Student: Here are the two sequences, target first.
Target, snakin-2 isoform X2 from Pentapetalae: MWQGATSVNTYPPTKIDCGKACAARCVLSKRPNLCNRACGTCCGRCNCVPPGTSGNYESCDCYAQMTTRGNQKKCP
Starting binder, an antibody Fv with a heavy chain (HC) and a light chain (LC): VH: EVQLVESGGGLVQPGGSLRLSCAASGFTLDDYEMHWVRQAPGKGLEWVAYIWDDGTLISYADSVKGRFTISADTSKNTAYLQMNSLRAEDTAVYYCARILWDGDDDIQTNYWGQGTLVTVSS VL: DIQMTQSPSSLSASVGDRVTITCRASQSVLSLLAWYQQKPGKAPKLLIYSASSLQSGVPSRFSGSGSGTDFTLTISSLQPEDFATYYCQQEFSPPYTFGQGTKVEIK

The two are predicted to dock like this:
Amino acid sequence: MWQGATSVNTYPPTKIDCGKACAARCVLSKRPNLCNRACGTCCGRCNCVPPGTSGNYESCDCYAQMTTRGNQKKCP
Amino acid sequence: EVQLVESGGGLVQPGGSLRLSCAASGFTLDDYEMHWVRQAPGKGLEWVAYIWDDGTLISYADSVKGRFTISADTSKNTAYLQMNSLRAEDTAVYYCARILWDGDDDIQTNYWGQGTLVTVSS
Amino acid sequence: DIQMTQSPSSLSASVGDRVTITCRASQSVLSLLAWYQQKPGKAPKLLIYSASSLQSGVPSRFSGSGSGTDFTLTISSLQPEDFATYYCQQEFSPPYTFGQGTKVEIK
């Protein structure tokens, strides 16, 4: 059976649930509101959040590349 | 003492341009957010734009995308809003605001300027 | 974009009344919701951040509650200086949208 042409570029990627993803990412944070705010801002821009509560930045390059002027990561 | 002072408002014709300034004192632009919020006469508050860390993250309301540009000059501790292709519906008092999350706890403070009036009218 | 809907749009109340204002988000903002008070000719003043945290210097008669999509600002005993317009704002994801406002007037 023919599968349709690759149409990945005809629609934007499915928008992830940033509330759910950020809540999971920030669940161990000592400052959960600050964590969720930064995560929400980064998720809104990148439409992705790395899995787990830390690390795994290679799964979301946009999220990983956001740094402050001092090269500190902006996204938790 | 943190202070924010807006300037640059005034009367401008539709299609014109205006640059607003928000001069900040009493803090350094480190982990700070600078926002523009506007309020049309007799109407509610409308978030317009923000800038983090002199341009690391910038976002705009849909109503102003492509026409307004937010920027910051950290050496002058000042944020700017360049407004081009102005329309009558851009008439508002424009506030700048700074949001700070204090480092040890989830404590937020924010500061607002007094506002500067922009009138877009023939 | 996350839409914020306040209810009611306006209300009349007497000094001493308990006042409740609600704010509903079109999708979850977790607990990242602020409440502002604004008097005519003045900049907005932050009352509550993170849904329920009282800003320093704000009287304890103000309180906030809720999470996810449904939030409430309560004034336990309205005072003369509380006649103002109140706005909620979600703080989770840009654009950081405001509710349309609730005007509280003296009866």
């Amino acid at each position: 059976m023919w599968q349709g042409a690759t149409s990945v570029n005809t629609y934007p990627p499915t928008k992830i649930d940033c509330g759910k993803a950020c809540a999971a990412r920030c669940v161990l944070s000592k400052r959960p509101n600050l964590c969720n705010r930064a995560c929400g801002t980064c998720c809104g821009r990148c439409n992705c959040v790395p899995p787990g509560t830390s690390g795994n930045y290679e799964s979301c390059d946009c999220y990983a590349q956001m740094t402050t002027r001092g090269n500190q990561k902006k996204c938790p | 003492e943190v202070q924010l002072v807006e300037s640059g408002g005034g009367l401008v014709q539709p299609g014109g341009s205006l640059r607003l300034s928000c001069a900040a004192s009493g803090f350094t632009l480190d982990d700070y957010e600078m926002h523009w919020v506007r309020q049309a006469p007799g109407k509610g508050l409308e978030w317009v734009a923000y800038i983090w860390d002199d341009g690391t993250l910038i976002s705009y309301a849909d109503s102003v995308k492509g026409r307004f540009t937010i920027s910051a000059d950290t050496s002058k501790n000042t944020a700017y809003l360049q407004m081009n292709s102005l329309r009558a519906e851009d008439t508002a008092v424009y506030y700048c605001a700074r949001i700070l999350w204090d480092g040890d706890d989830d404590i937020q403070t924010n500061y607002w300027g007094q506002g500067t009036l922009v009138t877009v009218s023939s | 974009d996350i839409q914020m809907t306040q209810s009611p749009s306006s209300l009349s109340a007497s000094v001493g009344d308990r006042v409740t204002i609600t704010c509903r988000a079109s999708q979850s903002v977790l607990s990242l919701l602020a409440w502002y008070q604004q008097k005519p000719g003045k900049a907005p003043k932050l009352l509550i951040y993170s849904a329920s945290s009282l800003q320093s210097g704000v009287p304890s008669r103000f309180s906030g509650s809720g999470s996810g999509t449904d939030f409430t600002l309560t004034i336990s005993s309205l005072q003369p200086e509380d006649f103002a317009t109140y706005y909620c704002q979600q703080e989770f994801s840009p654009p950081y949208t405001f509710g349309q406002g609730t005007k509280v007037e003296i009866k």
Where does the binder sit?

Tutor: On a helical face of the target running from Cys18 to Arg45, plus loop residues Arg31, Met66 to Arg69 and Lys74. Much of it is basic. In the starting model, HC Glu33 forms a salt bridge with target Arg37, and HC Asp106 hydrogen-bonds around target Asn33 and Leu34. HC Leu57 rests on target Arg45, Met66 and Lys74, while LC Phe92 lies against target Cys18, Gly19, Cys22, Asn36 and Gly40. Binder residues are numbered straight along each chain. Both the structures and the effects on binding come from a prediction model, so treat them as reasonable guesses, not measurements.

Student: Round 1 edits the starting design twice: HC Ile58 to Thr and HC Gly103 to Lys. What happens?

Tutor: The predicted effect is positive, and both edits are carried forward. Ile58 only grazes target Arg45; Thr58 makes a backbone hydrogen bond to it. Residue 103 keeps its backbone hydrogen bond to target Arg31, and neighbouring HC Asp102 gains one too. HC Thr56 loses its hydrogen bond to the backbone of target Thr67. The two edits came together, so neither can claim the gain.

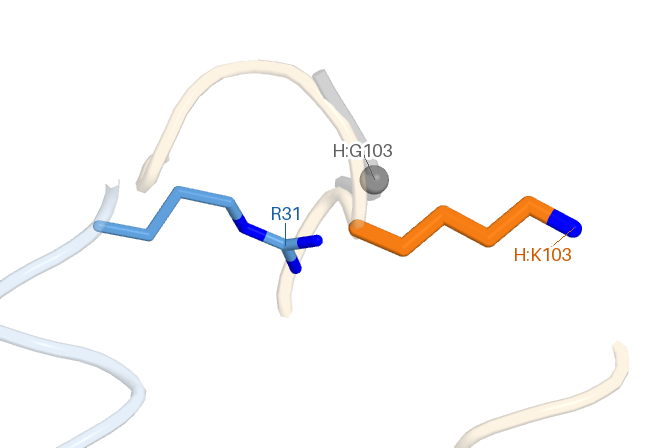
HC Gly103 to Lys beside target Arg31, with the old side chain in gray, the new one in orange and the target in blue. Throughout, dashed lines are the polar contacts of just the one model drawn; the text follows the consensus of the predictions, so the two can differ.

Student: Round 2 changes HC Lys103 to Asp and LC Tyr96 to Phe. Does reversing the charge near Arg31 matter?

Tutor: Not noticeably: the predicted effect is neutral, and the best design so far stands. Asp103 still reaches target Arg31 through its backbone, which may be why the side chain's charge counts for little. Phe96 stays against target Arg37 but, lacking the hydroxyl, loses the hydrogen bond to target Thr41.

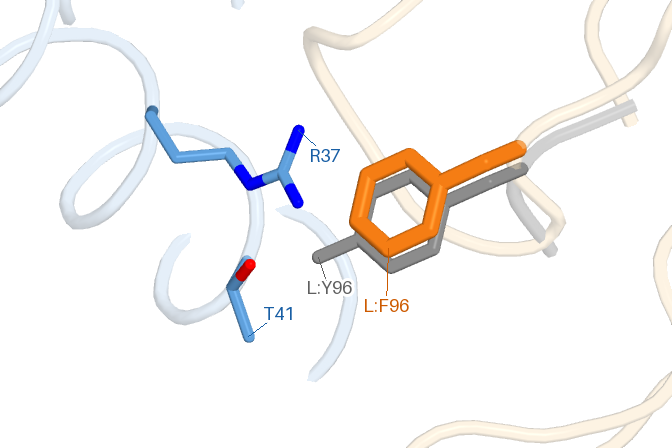
LC Tyr96 to Phe, with target Arg37 and Thr41.

Student: Round 3 pairs LC Ser28 to Gly with LC Phe92 to Arg. Phe92 sits in the middle of the light chain's contacts, so what does a charged side chain do there?

Tutor: This design is far inferior by the score, and neither edit is kept. Ser28 had no steady target contact, whereas Phe92 covered target Cys18, Gly19, Cys22, Asn36 and Gly40. With the edits, the model no longer places either residue confidently. A likely reason is that a charged chain cannot replace the ring's nonpolar surface, though the pairing leaves some doubt.

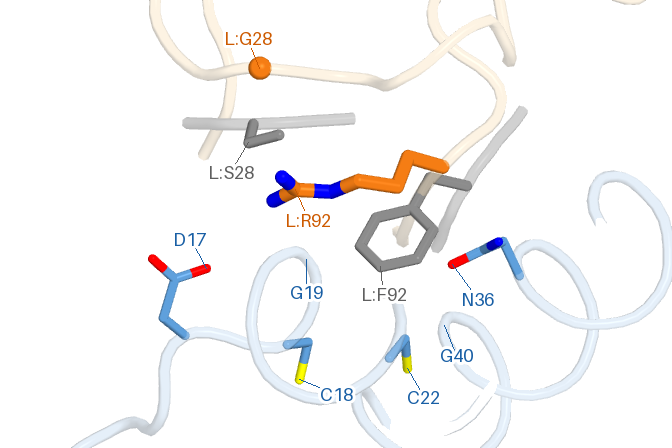
LC Phe92 to Arg and LC Ser28 to Gly, near target Asp17, Cys18, Gly19, Cys22, Asn36 and Gly40.

Student: Round 4 puts a small polar residue at the same place, LC Phe92 to Ser, along with HC Asp53 to Lys.

Tutor: By the score it is neither superior nor inferior, so the best design so far remains. The binder shifts on the target, however. Ser92 only brushes target Gly40, Thr41 and Gly44. HC Asp53 gives up its salt bridge with target Arg69, and Lys53 instead hydrogen-bonds to the backbone of target Thr67. HC Glu33 swaps its salt bridge from target Arg37 to target Arg45. New contacts may offset lost ones, so this doesn't show that Ser suits the original pose.

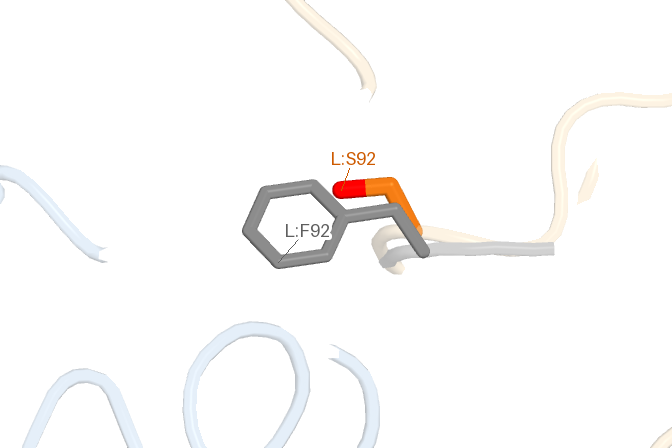
LC Phe92 to Ser, with the old binder laid onto the new pose.

Student: Round 5 has HC Asp53 to Lys again, now with HC Asp106 to Thr.

Tutor: The predicted effect is again close to nil, and nothing is carried forward. Asp106 had touched target Arg31 and Asn33 and hydrogen-bonded to Asn33 and to the backbone of Asn33 and Leu34; Thr106 merely skims Arg31. Lys53 again bonds to the backbone of target Thr67. Since the whole pose is different, the contacts don't tell us what Asp106 is worth in the original one.

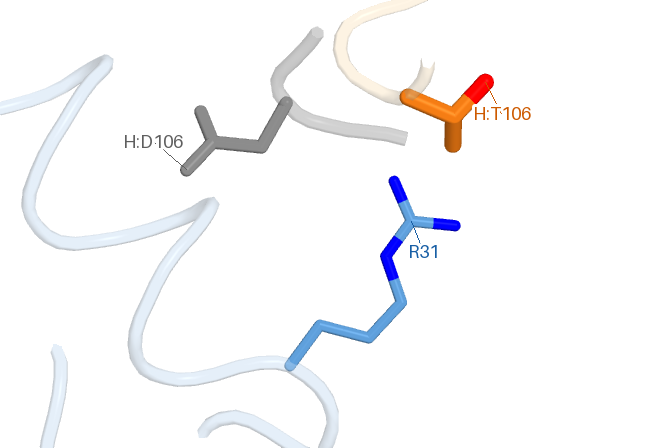
HC Asp106 to Thr near target Arg31, with the old binder laid onto the new pose.

Student: Round 6 looks gentle: HC Glu33 to Asp, which keeps the charge, and LC Leu30 to Gln.

Tutor: The predicted effect is strongly negative, and both edits are dropped. Asp33 loses the salt bridge and just grazes target Arg37, probably because its side chain is shorter. Gln30 still touches target Asn36, reaches Ala23 and hydrogen-bonds to the backbone of Gly19. LC Tyr96 comes away from Arg37. The lost salt bridge is a plausible culprit, but the pair was not separated.

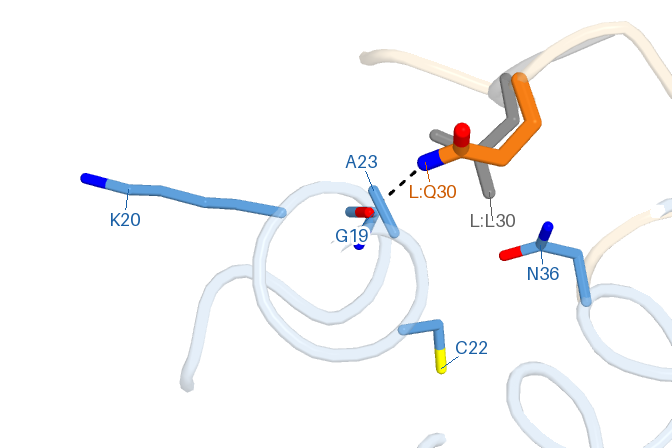
LC Leu30 to Gln, with target Gly19, Lys20, Cys22, Ala23 and Asn36.

Student: Round 7 makes three edits: HC Trp52 to Asp, HC Asp104 to Glu and LC Tyr96 to Phe. Is giving up a tryptophan costly?

Tutor: The new design is superior by the score, and all three edits are carried forward. Trp52 had rested on target Thr68 and Lys74; Asp52 forms a salt bridge with Lys74, as opposite charges would allow. HC Asp54 now touches Thr68 and hydrogen-bonds with target Arg69. Residue 104 just skims target Arg31 before and after, and Phe96 keeps its contact with Arg37. HC Asp102 loses its bond to Arg31. The gain belongs to the set.

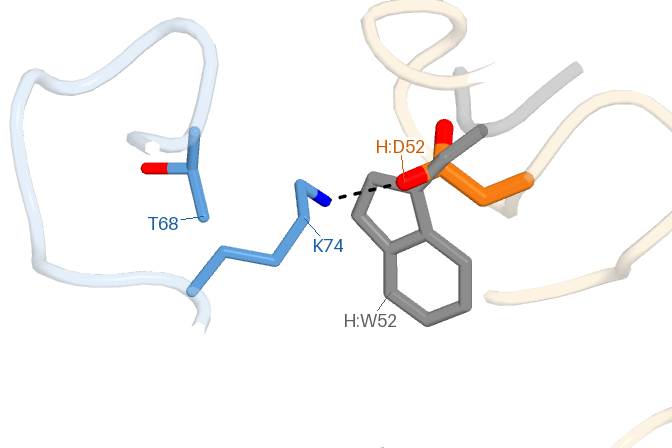
HC Trp52 to Asp, with target Thr68 and Lys74.

Student: Round 8 trims HC Thr56 to Ser and enlarges LC Phe96 to Trp.

Tutor: No real change is predicted, so the best design so far stays. Ser56 keeps the hydrogen bond to target Lys74 but loses the contact with Arg69. Trp96 stays on Arg37 and adds Thr41. Ser retains the hydroxyl, which may explain the surviving bond.

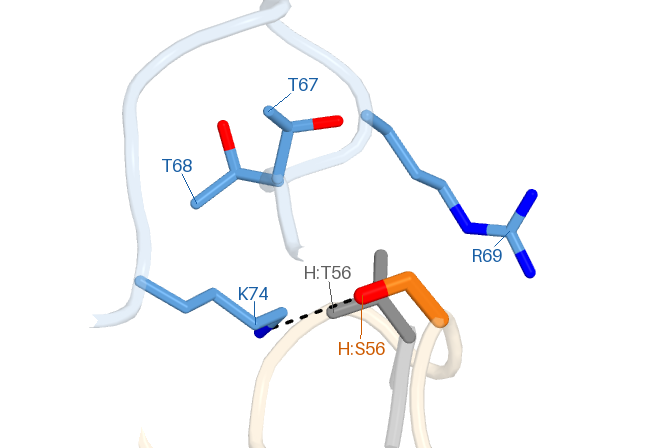
HC Thr56 to Ser, near target Thr67, Thr68, Arg69 and Lys74.

Student: Round 9 has HC Glu33 to Asp again, with HC Asp52 to Val and HC Asp106 to Gly.

Tutor: Far inferior by the score, and none of it is kept. All three original residues held polar contacts: Glu33 with target Arg37, Asp52 with Lys74, and Asp106 with Asn33 and Leu34. None of the replacements is placed confidently. Val and Gly have no side chain able to form such bonds, a likely part of the loss, but the shares can't be divided.

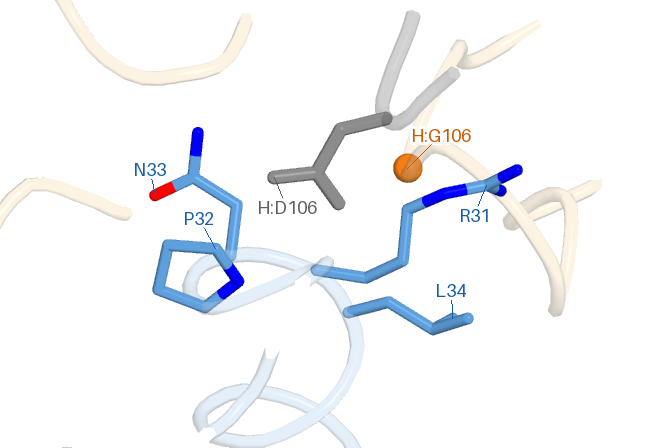
HC Asp106 to Gly, with target Arg31, Pro32, Asn33 and Leu34.

Student: Round 10 changes HC Leu100 to Thr and LC Glu91 to Gln. Does removing a negative charge hurt near Arg37?

Tutor: The predicted effect is positive, and both edits are carried forward. Yet residue 100 has no steady target contact before or after, and residue 91 goes from a backbone hydrogen bond with target Arg37 to a glancing touch. HC Asp106 gains a backbone hydrogen bond to target Asn33. These contacts don't really explain the improvement.

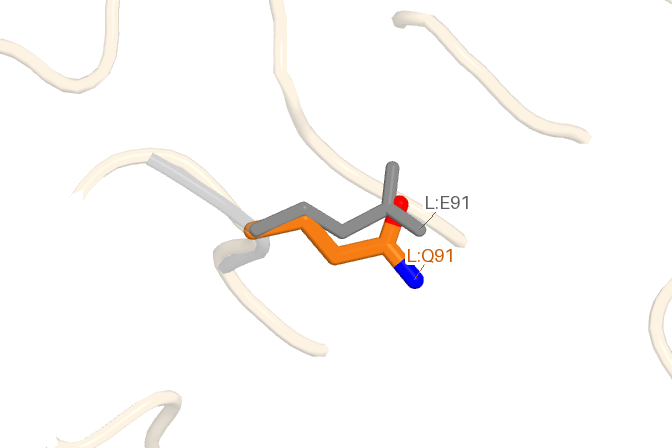
LC Glu91 to Gln, with no target residue close enough to be drawn.

Student: Round 11 offers more nonpolar bulk, LC Leu30 to Phe and LC Pro94 to Leu.

Tutor: A strongly negative effect is predicted, and the best design so far is unchanged. Phe30 touches the same target residues as Leu30: Gly19, Ala23 and Asn36. Leu94 only skims Thr41, where Pro94 had rested firmly. Several heavy-chain contacts with target Thr68, Arg69 and Lys74 also vanish. The contacts don't show why the drop is so large.

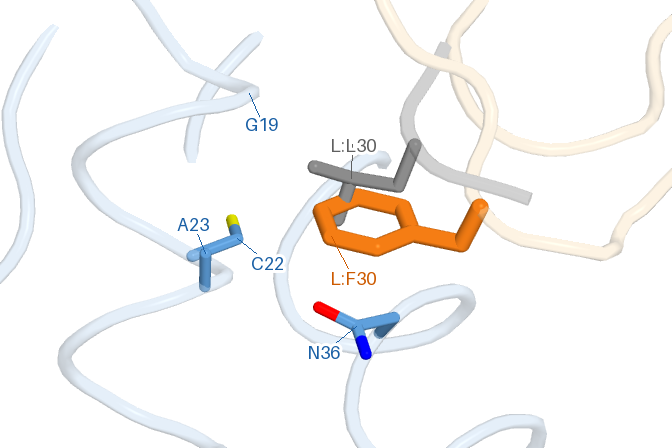
LC Leu30 to Phe, with target Gly19, Cys22, Ala23 and Asn36.

Student: Round 12 adds two charges, HC Gly55 to Asp and LC Ser93 to Arg.

Tutor: Neutral by the score, so neither is adopted. Residue 55 grazes target Arg69 either way. Arg93 still touches target Gly40 but loses Ser93's hydrogen bond to its backbone. In this pairing, that loss carries no visible penalty.

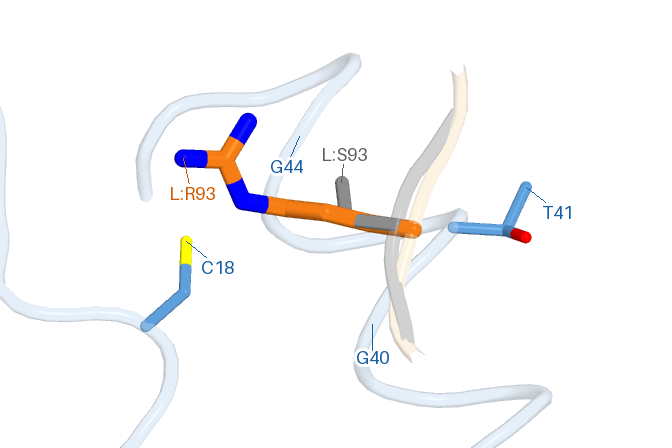
LC Ser93 to Arg, with target Cys18, Gly40, Thr41 and Gly44.

Student: Round 13 makes three light-chain edits: Ser50 to Ile, Pro94 to Ser and Phe96 to Val.

Tutor: The result is inferior by the score, plainly though not drastically, and the edits are dropped. Ile50, with no polar group on its side chain, loses the hydrogen bond to target Asn33. Ser94 gains hydrogen bonds to Arg37 and Thr41, while Val96 hardly reaches Arg37. HC Asp53 picks up a salt bridge with Lys74. The gains evidently don't compensate, but no single edit can be blamed.

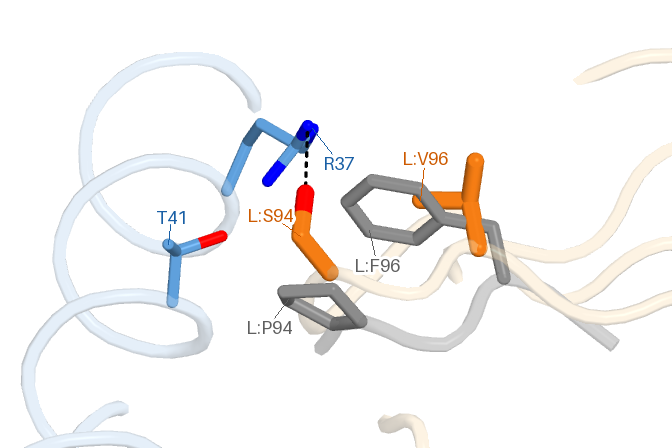
LC Pro94 to Ser and LC Phe96 to Val, with target Arg37 and Thr41.

Student: Round 14 goes polar, with HC Tyr50 to Asn and LC Phe96 to Gln.

Tutor: The score hardly moves, and the best design so far holds. Asn50 keeps only a light touch on target Arg37, losing Thr41. Gln96 loses most of Phe96's contact with Arg37, but LC Pro94 moves onto that arginine, which may compensate.

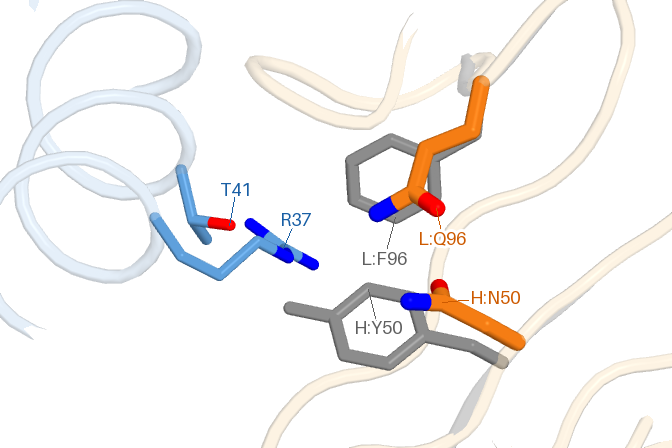
LC Phe96 to Gln and HC Tyr50 to Asn, with target Arg37 and Thr41.

Student: Round 15 changes HC Leu57 to Tyr and LC Phe92 to Ala.

Tutor: The predicted effect is strongly negative, and neither edit is kept. Tyr57 preserves the contacts with target Arg45, Met66 and Lys74 and adds a hydrogen bond to the backbone of Thr67. Ala92 only grazes the helices and loses Cys18, Gly19 and Cys22. The missing ring is the likelier cause, though the edits came together.

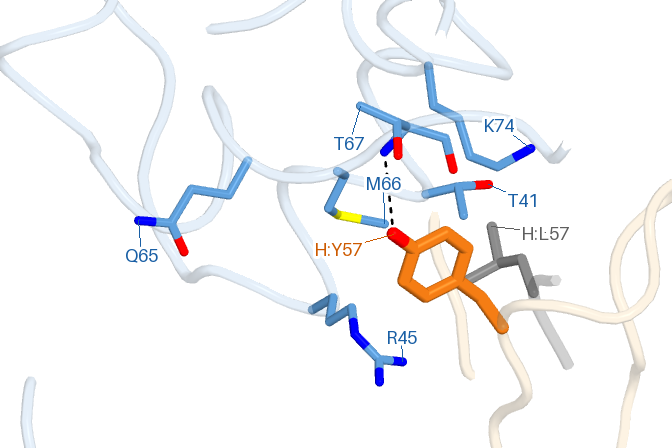
HC Leu57 to Tyr, with target Thr41, Arg45, Gln65, Met66, Thr67 and Lys74.

Student: Which design is best overall?

Tutor: The one from round 10, predicted to be far superior to the start. It carries HC Asp52, Thr58, Thr100, Lys103 and Glu104, with LC Gln91 and Phe96.
Final binder: VH: EVQLVESGGGLVQPGGSLRLSCAASGFTLDDYEMHWVRQAPGKGLEWVAYIDDDGTLTSYADSVKGRFTISADTSKNTAYLQMNSLRAEDTAVYYCARITWDKEDDIQTNYWGQGTLVTVSS VL: DIQMTQSPSSLSASVGDRVTITCRASQSVLSLLAWYQQKPGKAPKLLIYSASSLQSGVPSRFSGSGSGTDFTLTISSLQPEDFATYYCQQQFSPPFTFGQGTKVEIK

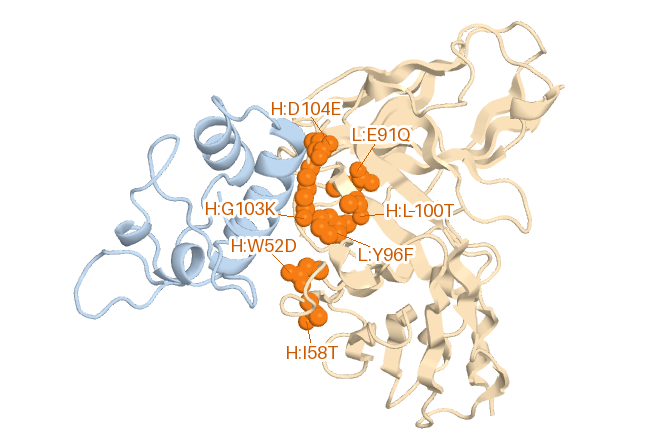
The whole final complex, with the target in pale blue, the binder in pale orange and the side chains that differ from the start as orange spheres.

Student: So what does this target want from a binder?

Tutor: The predictions favor acidic side chains facing its basic patches. HC Glu33 pairs with target Arg37, and both rounds that shorten it to Asp fall sharply, though always alongside other edits. HC Asp52 and Asp54 suit Lys74. HC Asp106 suits Asn33 and Leu34; Gly there belongs to a failing set, while Thr holds level only in a different pose.

The helices favor nonpolar side chains from the light chain. Phe92 looks best kept: Arg and Ala both appear in steep losses, and Ser breaks even only after the binder shifts. Leu30 and Pro94 also look worth keeping, since every set that changes them does worse, but neither was tested alone. HC Leu57 covers Arg45, Met66 and Lys74, and the case against Tyr there is unproven. LC Ser50 offers a polar contact to Asn33 that Ile can't supply.

Other positions are more forgiving. LC residue 96 accepts Tyr, Phe, Trp or Gln with little predicted change, and HC residue 103 accepts Lys or Asp, with its backbone making the bond. What to avoid, then, is shortening Glu33, stripping polar groups that face Lys74 and Asn33, or replacing the ring at Phe92.